# Shaping a nanobody against UPF0102 protein EV199_0784

A cysteine ends the chain of the target, UPF0102 protein EV199_0784 from Bacteroidota, and lies in a site where isoleucines and tyrosines mingle with charged residues. The binder is a nanobody of 119 residues. Every structure and binding outcome here comes from computation, and none from measurement.

Target sequence: MAQHNETGKIGEDQAARWFRQQGYTVLHRNWCFRKYEIDLIATKNNTLHFIEVKTRTSHSFGYPEEAVSRKKMENMMKCAEHYQQLDPQWKRIQYDILSITLHRNGNTDYYLIEDIYC

Starting binder: EVQLVESGGGLVQAGGSLRLFCAASGFTVSDYNMAWLRQAPGKRREWVALILIDGFPLYAKSVKDRFTISRDNAKNTVSLQMNSLKPEDTAIYFCAKLDPEIIARIESWGQGTQVTVSS

Predicted complex (target, then binder):
């Protein structure tokens, strides 16, 4: 339990850093409403981004569909709707998926899918 | 040898429809997440649609409810039905085979097919 959470937590820290390096302002991490969670909320160019972060090690054997599912995307979008009600200034919003691979040699690879909806 | 061949592009007036096809060889399309991406002149490549191994589709905001991604396992093809086309949809459209473990990592893609939407 704790070791699996450590991989995800490392990935979320690296995601926030990576987005800042790309010129984003990270507003929130792990923003929650009831049972729903958004991994990162960030902004760039007057656009609010709701970001799902998927982290794995280079020898992980899970199928990719377990990393992104319809249920997870739907839950994130519900959580994002509540966020927008609390902060209605945002007219442009976007949903993104960031895939992070942690390699044994210390290298990290980042793969971004921008502006995707279920 | 993995190969992806896109077809079905062409010139169409705004409001029209086109259907793109991606013929795959060297692998079985149902074993991978598959995607369509597009690139307009002077713009970066953007995601259009994905179809996951279990058949779950994802779409870019700009094409949701107008485009439909599907696959035909018997023909080993992926297709993109494009309805209500707009000039902003003008681009080269690429079919992509995605990494089975890293959803956003493209393993292979084709040469692309041009779609031009006139106003």
């Amino acid at each position: 339990m704790a070791q699996h959470n450590e991989t995800g937590k490392i990935g979320e820290d690296q995601a926030a850093r990576w987005f800042r390096q790309q010129g984003y302002t990270v507003l929130h991490r792990n923003w929650c409403f009831r049972k729903y969670e958004i991994d990162l909320i960030a902004t760039k160019n007057n656009t609010l981004h709701f970001i799902e972060v998927k982290t794995r090690t280079s020898h992980s054997f899970g199928y990719p569909e377990e990393a992104v599912s319809r249920k997870k995307m739907e839950n994130m979008m519900k959580c994002a709707e509540h966020y927008q009600q609390l902060d209605p200034q945002w007219k442009r919003i976007q949903y993104d998926i960031l895939s992070i691979t942690l390699h044994r040699n210390g290298n990290t690879d980042y793969y971004l899918i921008e502006d995707i909806y279920c | 040898e993995v190969q992806l061949v896109e077809s079905g592009g062409g010139l169409v007036q705004a409001g029209g429809s086109l259907r793109l096809f991606c013929a795959a060889s060297g692998f079985t399309v149902s074993d991978y997440n598959m995607a369509w991406l597009r690139q307009a002149p002077g713009k970066r490549r953007e995601w259009v649609a994905l179809i996951l191994i279990d058949g779950f589709p994802l779409y870019a905001k700009s094409v949701k409810d107008r485009f439909t991604i599907s696959r035909d396992n018997a023909k080993n093809t992926v297709s993109l039905q494009m309805n209500s086309l707009k000039p902003e949809d003008t681009a080269i459209y690429f079919c992509a085979k995605l990494d089975p473990e890293i959803i956003a990592r493209i393993e292979s893609w084709g040469q692309g097919t041009q779609v031009t939407v006139s106003s």

Numbering runs sequentially along each chain and follows no antibody scheme. Substitutions are always in the binder, whose variable loops are CDR1, CDR2 and CDR3. Each trial modifies the reference, the best design so far.

## Trial 1: I103P

I103, in CDR3, rests against target V68 and I113. Introducing I103P leaves predicted affinity about unchanged, so the starting design remains the reference. Proline keeps target V68 and trades I113 for packing and a backbone hydrogen bond with S99, while binder L58 gains target Y117. Gains and losses may cancel.

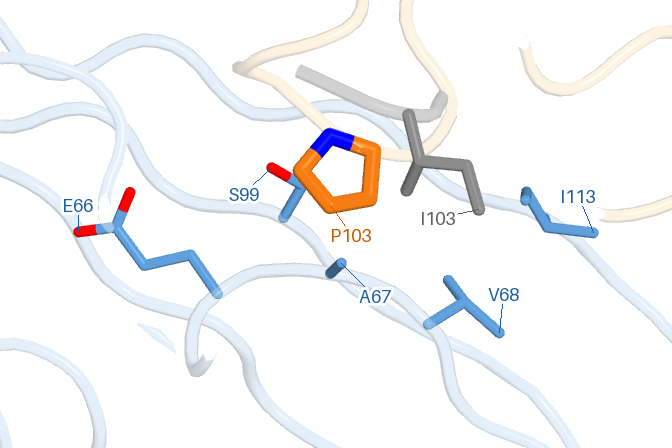
I103P near target V68, S99 and I113, with the old side chain gray, the new one orange and target residues blue. The close-ups each come from a single predicted structure, whose polar contacts are dashed; the discussion ignores those that don't recur across predictions.

## Trial 2: I103V

I103V shortens the same side chain, facing target V68 and I113, by one carbon. The variant roughly matches the reference in predicted binding and is not kept. Valine retains both partners, and binder L58 again gains target Y117, so the extra carbon seems dispensable.

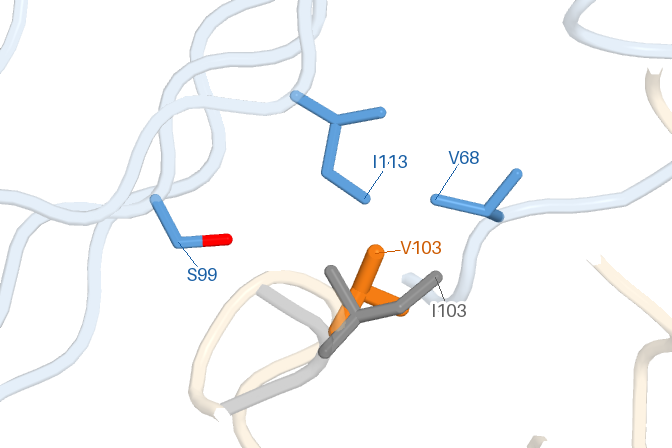
I103V beside target V68, S99 and I113.

## Trial 3: Y59R, E101F, I102N

Y59, in CDR2, forms a backbone-to-backbone hydrogen bond with target Y117. In CDR3, E101 grazes target R56 and F61, and I102 meets target R56 and Y111. With Y59R, E101F and I102N together, predicted affinity is lowered. The variant cannot be placed reliably, so no contacts explain the loss.

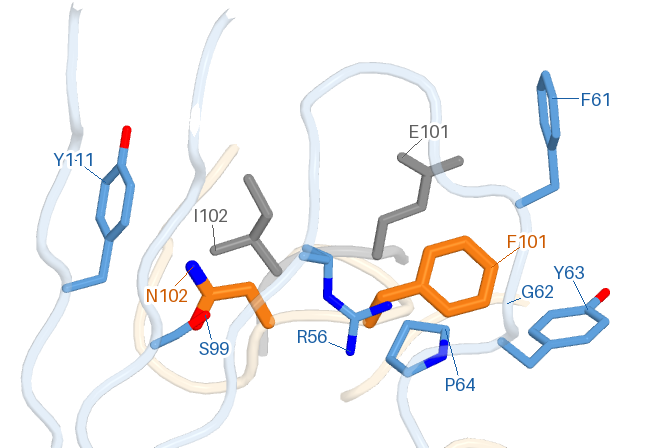
E101F and I102N, overlaid on the earlier pose, near target R56, F61 and Y111.

## Trial 4: F56D, I102H, R105D

F56, in CDR2, lies against target S69, R70 and C118. Binder I102 and R105 share target Y111, with I102 also reaching target R56. Introduce F56D, I102H and R105D, and the result is a steep decline in predicted binding. No dependable complex emerges. Short, charged aspartates may sacrifice packing, though no substitution is isolated.

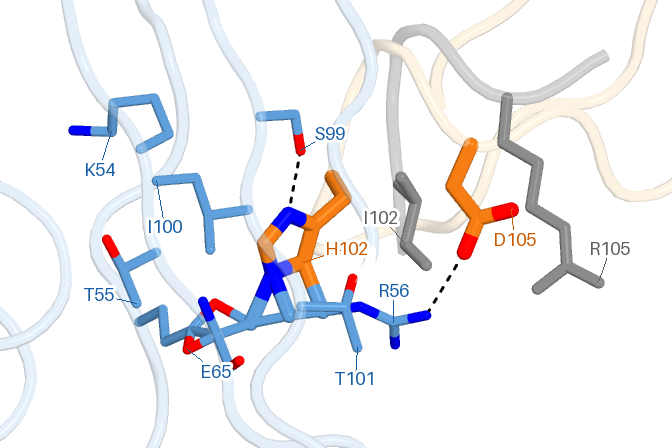
I102H and R105D near target K54, R56 and S99.

## Trial 5: N33V, F56E, R105T

N33, in CDR1, has no lasting partner, whereas F56 covers target S69, R70 and C118, and binder R105 touches target Y111. N33V, F56E and R105T make for a much worse predicted binder, of uncertain orientation. An acid again replaces the phenyl ring, which suggests a shared cause without establishing one.

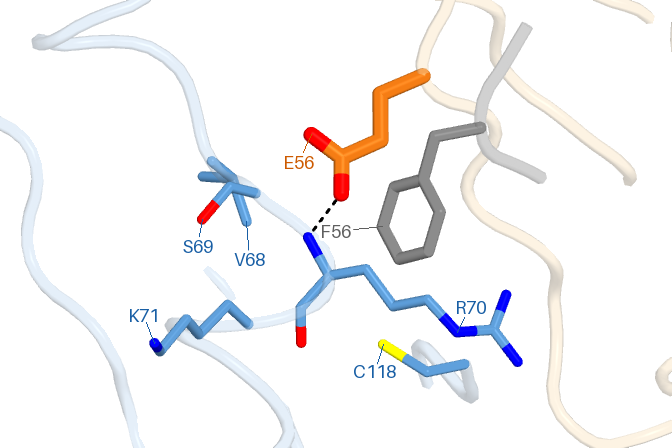
F56E near target S69, R70, K71 and C118.

## Trial 6: F56E

F56E alone now replaces the ring facing target S69, R70 and C118. It is a large loss for predicted binding, leaving no credible arrangement of the partners. Glutamate might seem a match for target R70, but the patch probably prefers a broad nonpolar face, which can lie along an arginine's side chain.

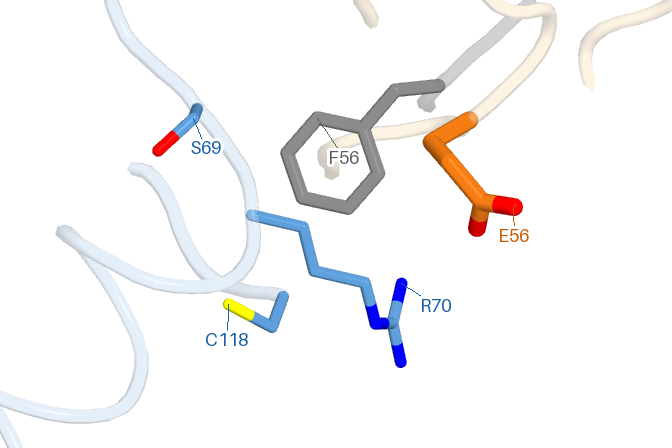
F56E beside target S69, R70 and C118.

## Trial 7: L58Y, Y59V, I102M

L58, in CDR2, nestles against target I116 and C118. Binder Y59 pairs with the backbone of target Y117, and binder I102 meets target R56 and Y111. Introducing L58Y, Y59V and I102M sharply decreases predicted affinity. The binding geometry is unresolved. Tyrosine may crowd the leucine's space, but the other substitutions could contribute.

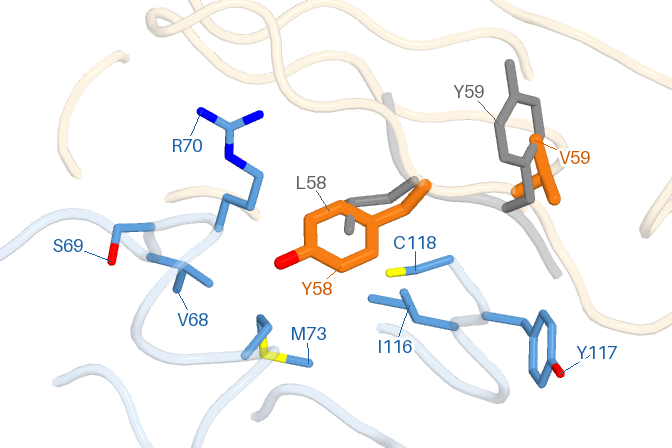
L58Y and Y59V near target I116, Y117 and C118.

## Trial 8: P100G

P100G replaces a CDR3 proline with no persistent target contact. In predicted binding, the variant falls far short of the reference, and its placement is unreliable. Lost contacts at this position cannot explain that. Proline restricts the backbone and glycine frees it, so P100 plausibly holds the loop in shape.

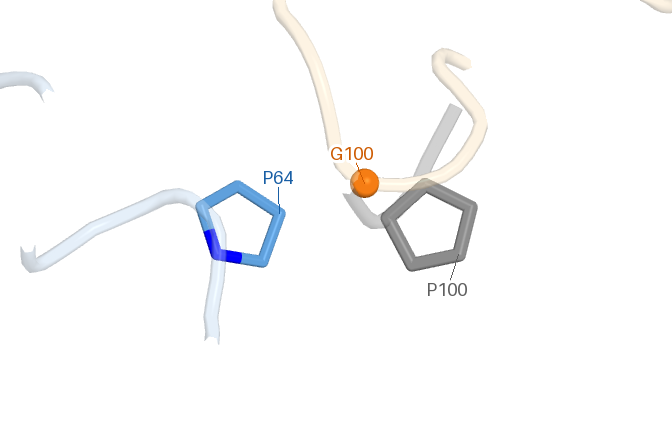
P100G, overlaid on the earlier pose, near target P64.

## Trial 9: Y59I

Consider Y59I, at the residue hydrogen-bonded to target Y117. Predicted affinity is neither clearly raised nor lowered, and the reference stands. The bond survives, presumably because it needs only backbone atoms. Binder K61 gains a hydrogen bond to the backbone of target I93, and binder E101 settles against target R56, without evident benefit.

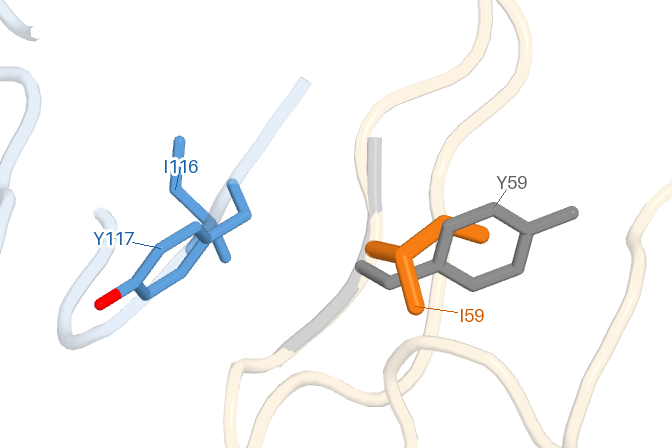
Y59I beside target I116 and Y117.

## Trial 10: F56L, P100G, I102G

Binder F56 contacts target S69, R70 and C118, binder I102 contacts target R56 and Y111, and binder P100 has no regular partner. Introduce F56L, P100G and I102G, and predicted binding declines steeply, with no trustworthy complex. P100G does comparable damage alone, so the trial says little about leucine at position 56.

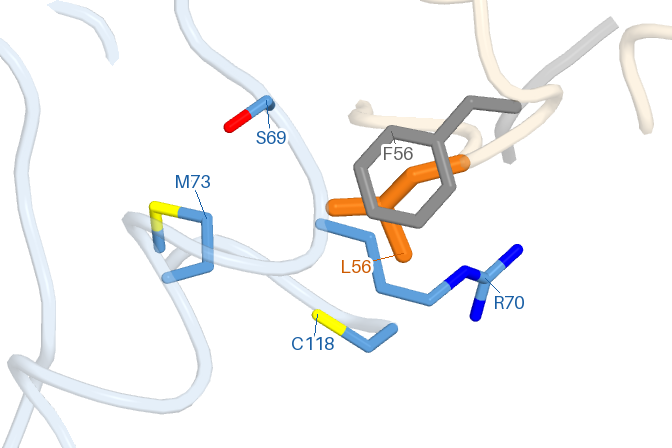
F56L near target S69, R70, M73 and C118.

## Trial 11: L50Y, L58M, A104G

In CDR2, L50 touches target I113 and I116, and L58 touches target I116 and C118. In CDR3, A104 meets target Y111 and I113. L50Y, L58M and A104G make for a far worse predicted binder, with no settled orientation. Tyrosine may be too bulky beside the isoleucines, although its effect is not separated.

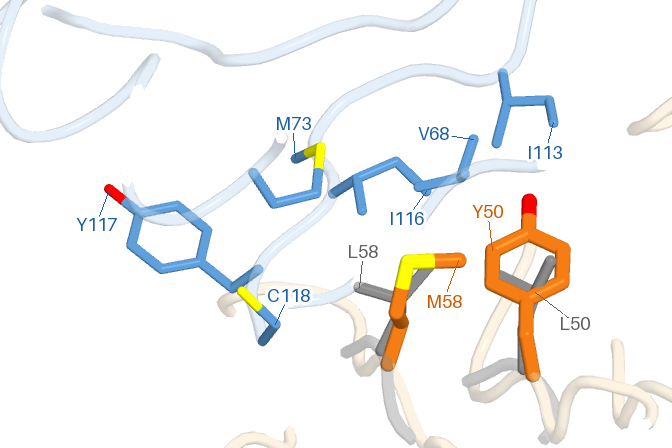
L50Y and L58M near target I113, I116 and C118.

## Trial 12: L52F, I53P, P100G

L52, in CDR2, only brushes target V68, while binder I53 and P100 lack stable contacts. Together, L52F, I53P and P100G are a large loss for predicted binding. The modelled complex is too uncertain to interpret. P100G could suffice, leaving the other two substitutions unjudged.

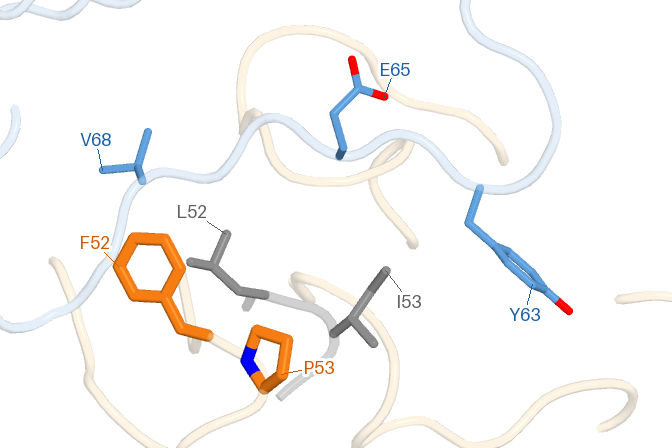
L52F and I53P near target Y63, E65 and V68.

## Trial 13: A104G

The reference is still the starting design, where the methyl group of A104 faces target Y111 and I113. Introducing A104G alone increases predicted affinity, and this variant becomes the reference. Glycine only skims target S99, Y111 and I113, but binder E101 now lies against target R56 and hydrogen-bonds to the backbone of target G62. Removing the methyl may let CDR3 seat itself better. The loss in trial 11 therefore probably involves the leucine substitutions.

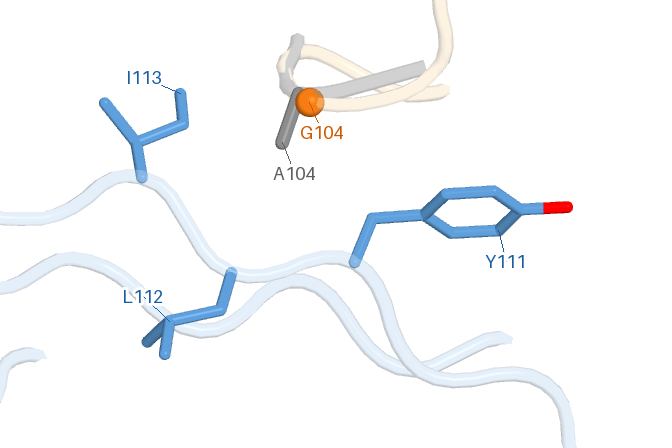
A104G beside target Y111, L112 and I113.

## Trial 14: E101F

E101F replaces a glutamate that now packs and forms a salt bridge with target R56, besides bonding to target G62. The variant about matches the reference in predicted binding and is set aside. Phenylalanine spreads over target R56, F61 and G62, apparently compensating for the lost polar bonds.

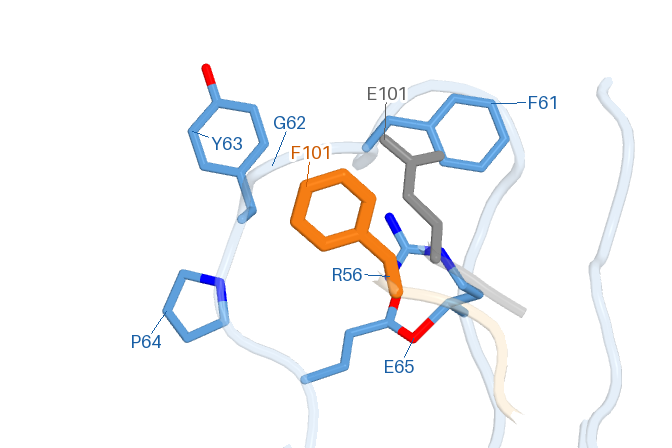
E101F near target R56, F61 and G62.

## Trial 15: P57T, Y59R, I102T

P57, in CDR2, grazes target C118, binder Y59 bonds to target Y117, and binder I102 leans on target Y111. With P57T, Y59R and I102T, predicted affinity is raised, and all three join A104G in the reference. Binder T57 lightly touches target Y117 and C118, binder R59 keeps the backbone bond, and binder T102 still meets target Y111. Such similar contacts do not explain the gain, and no single substitution can be credited.

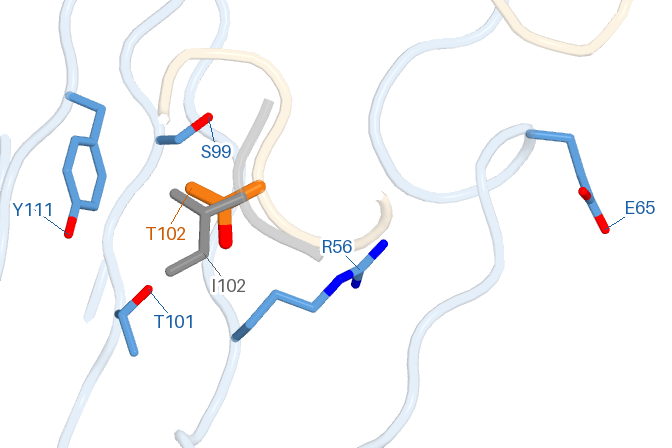
I102T near target R56, S99, T101 and Y111.

## Trial 16: E101F

In this reference, E101 rests against target F61. E101F is again essentially neutral for predicted binding and is not kept. The ring now meets target R56 and Y63, suggesting that this region accommodates several comparable arrangements.

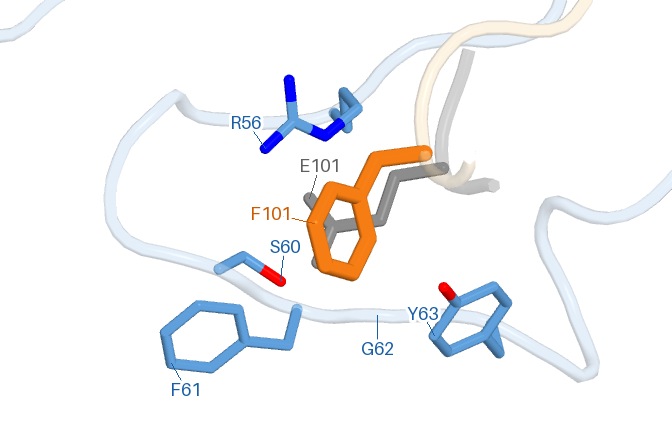
E101F near target R56, F61 and Y63.

## Trial 17: I53L, D99S, T102N

Binder I53 and D99 make no consistent contact, while T102 touches target Y111. Introduce I53L, D99S and T102N, and predicted binding shows no clear shift, so the reference stays. Asparagine keeps target Y111 and adds hydrogen bonds to target S99 and T101, which may only repay the cost of displacing water.

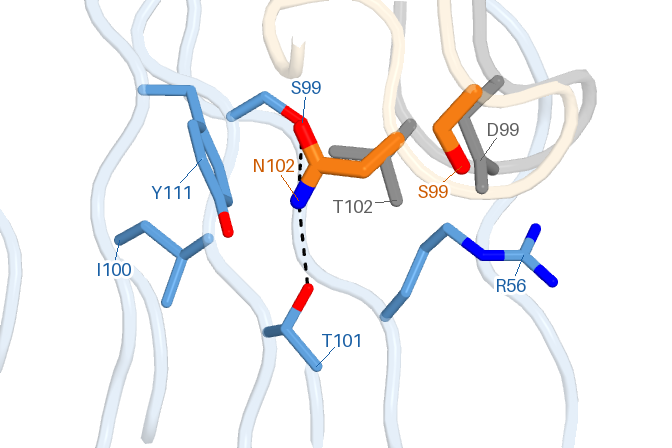
T102N and D99S near target S99, T101 and Y111.

## What the target favors

The best design comes from trial 15 and carries P57T, Y59R, I102T and A104G. It is predicted to bind far better than the start, with moderate confidence in the modelled interface.

Final binder: EVQLVESGGGLVQAGGSLRLFCAASGFTVSDYNMAWLRQAPGKRREWVALILIDGFTLRAKSVKDRFTISRDNAKNTVSLQMNSLKPEDTAIYFCAKLDPETIGRIESWGQGTQVTVSS

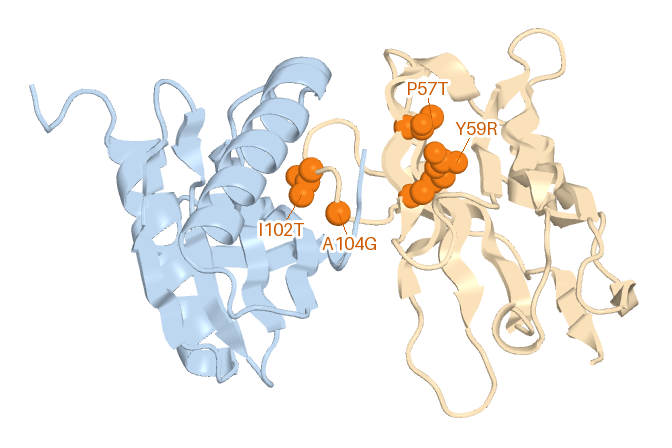
The final complex, with the target pale blue, the binder pale orange and side chains that differ from the start as orange spheres.

The predictions favor a nonpolar core. Binder F56 lays its ring across target S69, R70, M73 and C118, while binder L50 and L58 cover target I113 and I116 through C118. In the framework, W47 meets target I113, K61 meets target Y117, and R44 forms a salt bridge with target E114. Binder position 59 supplies a backbone bond that tyrosine, isoleucine and arginine all preserve.

In CDR3, the predictions favor proline at 100, glycine at 104 and a modest nonpolar side chain at 103 against target V68. Position 101 accepts glutamate or phenylalanine, and isoleucine, threonine or asparagine at 102 can meet target Y111, as binder R105 does. The clearest things to avoid are an acid at binder position 56 and glycine at 100. Tyrosine at 50 or 58 is also suspect, although that evidence comes only from combined substitutions.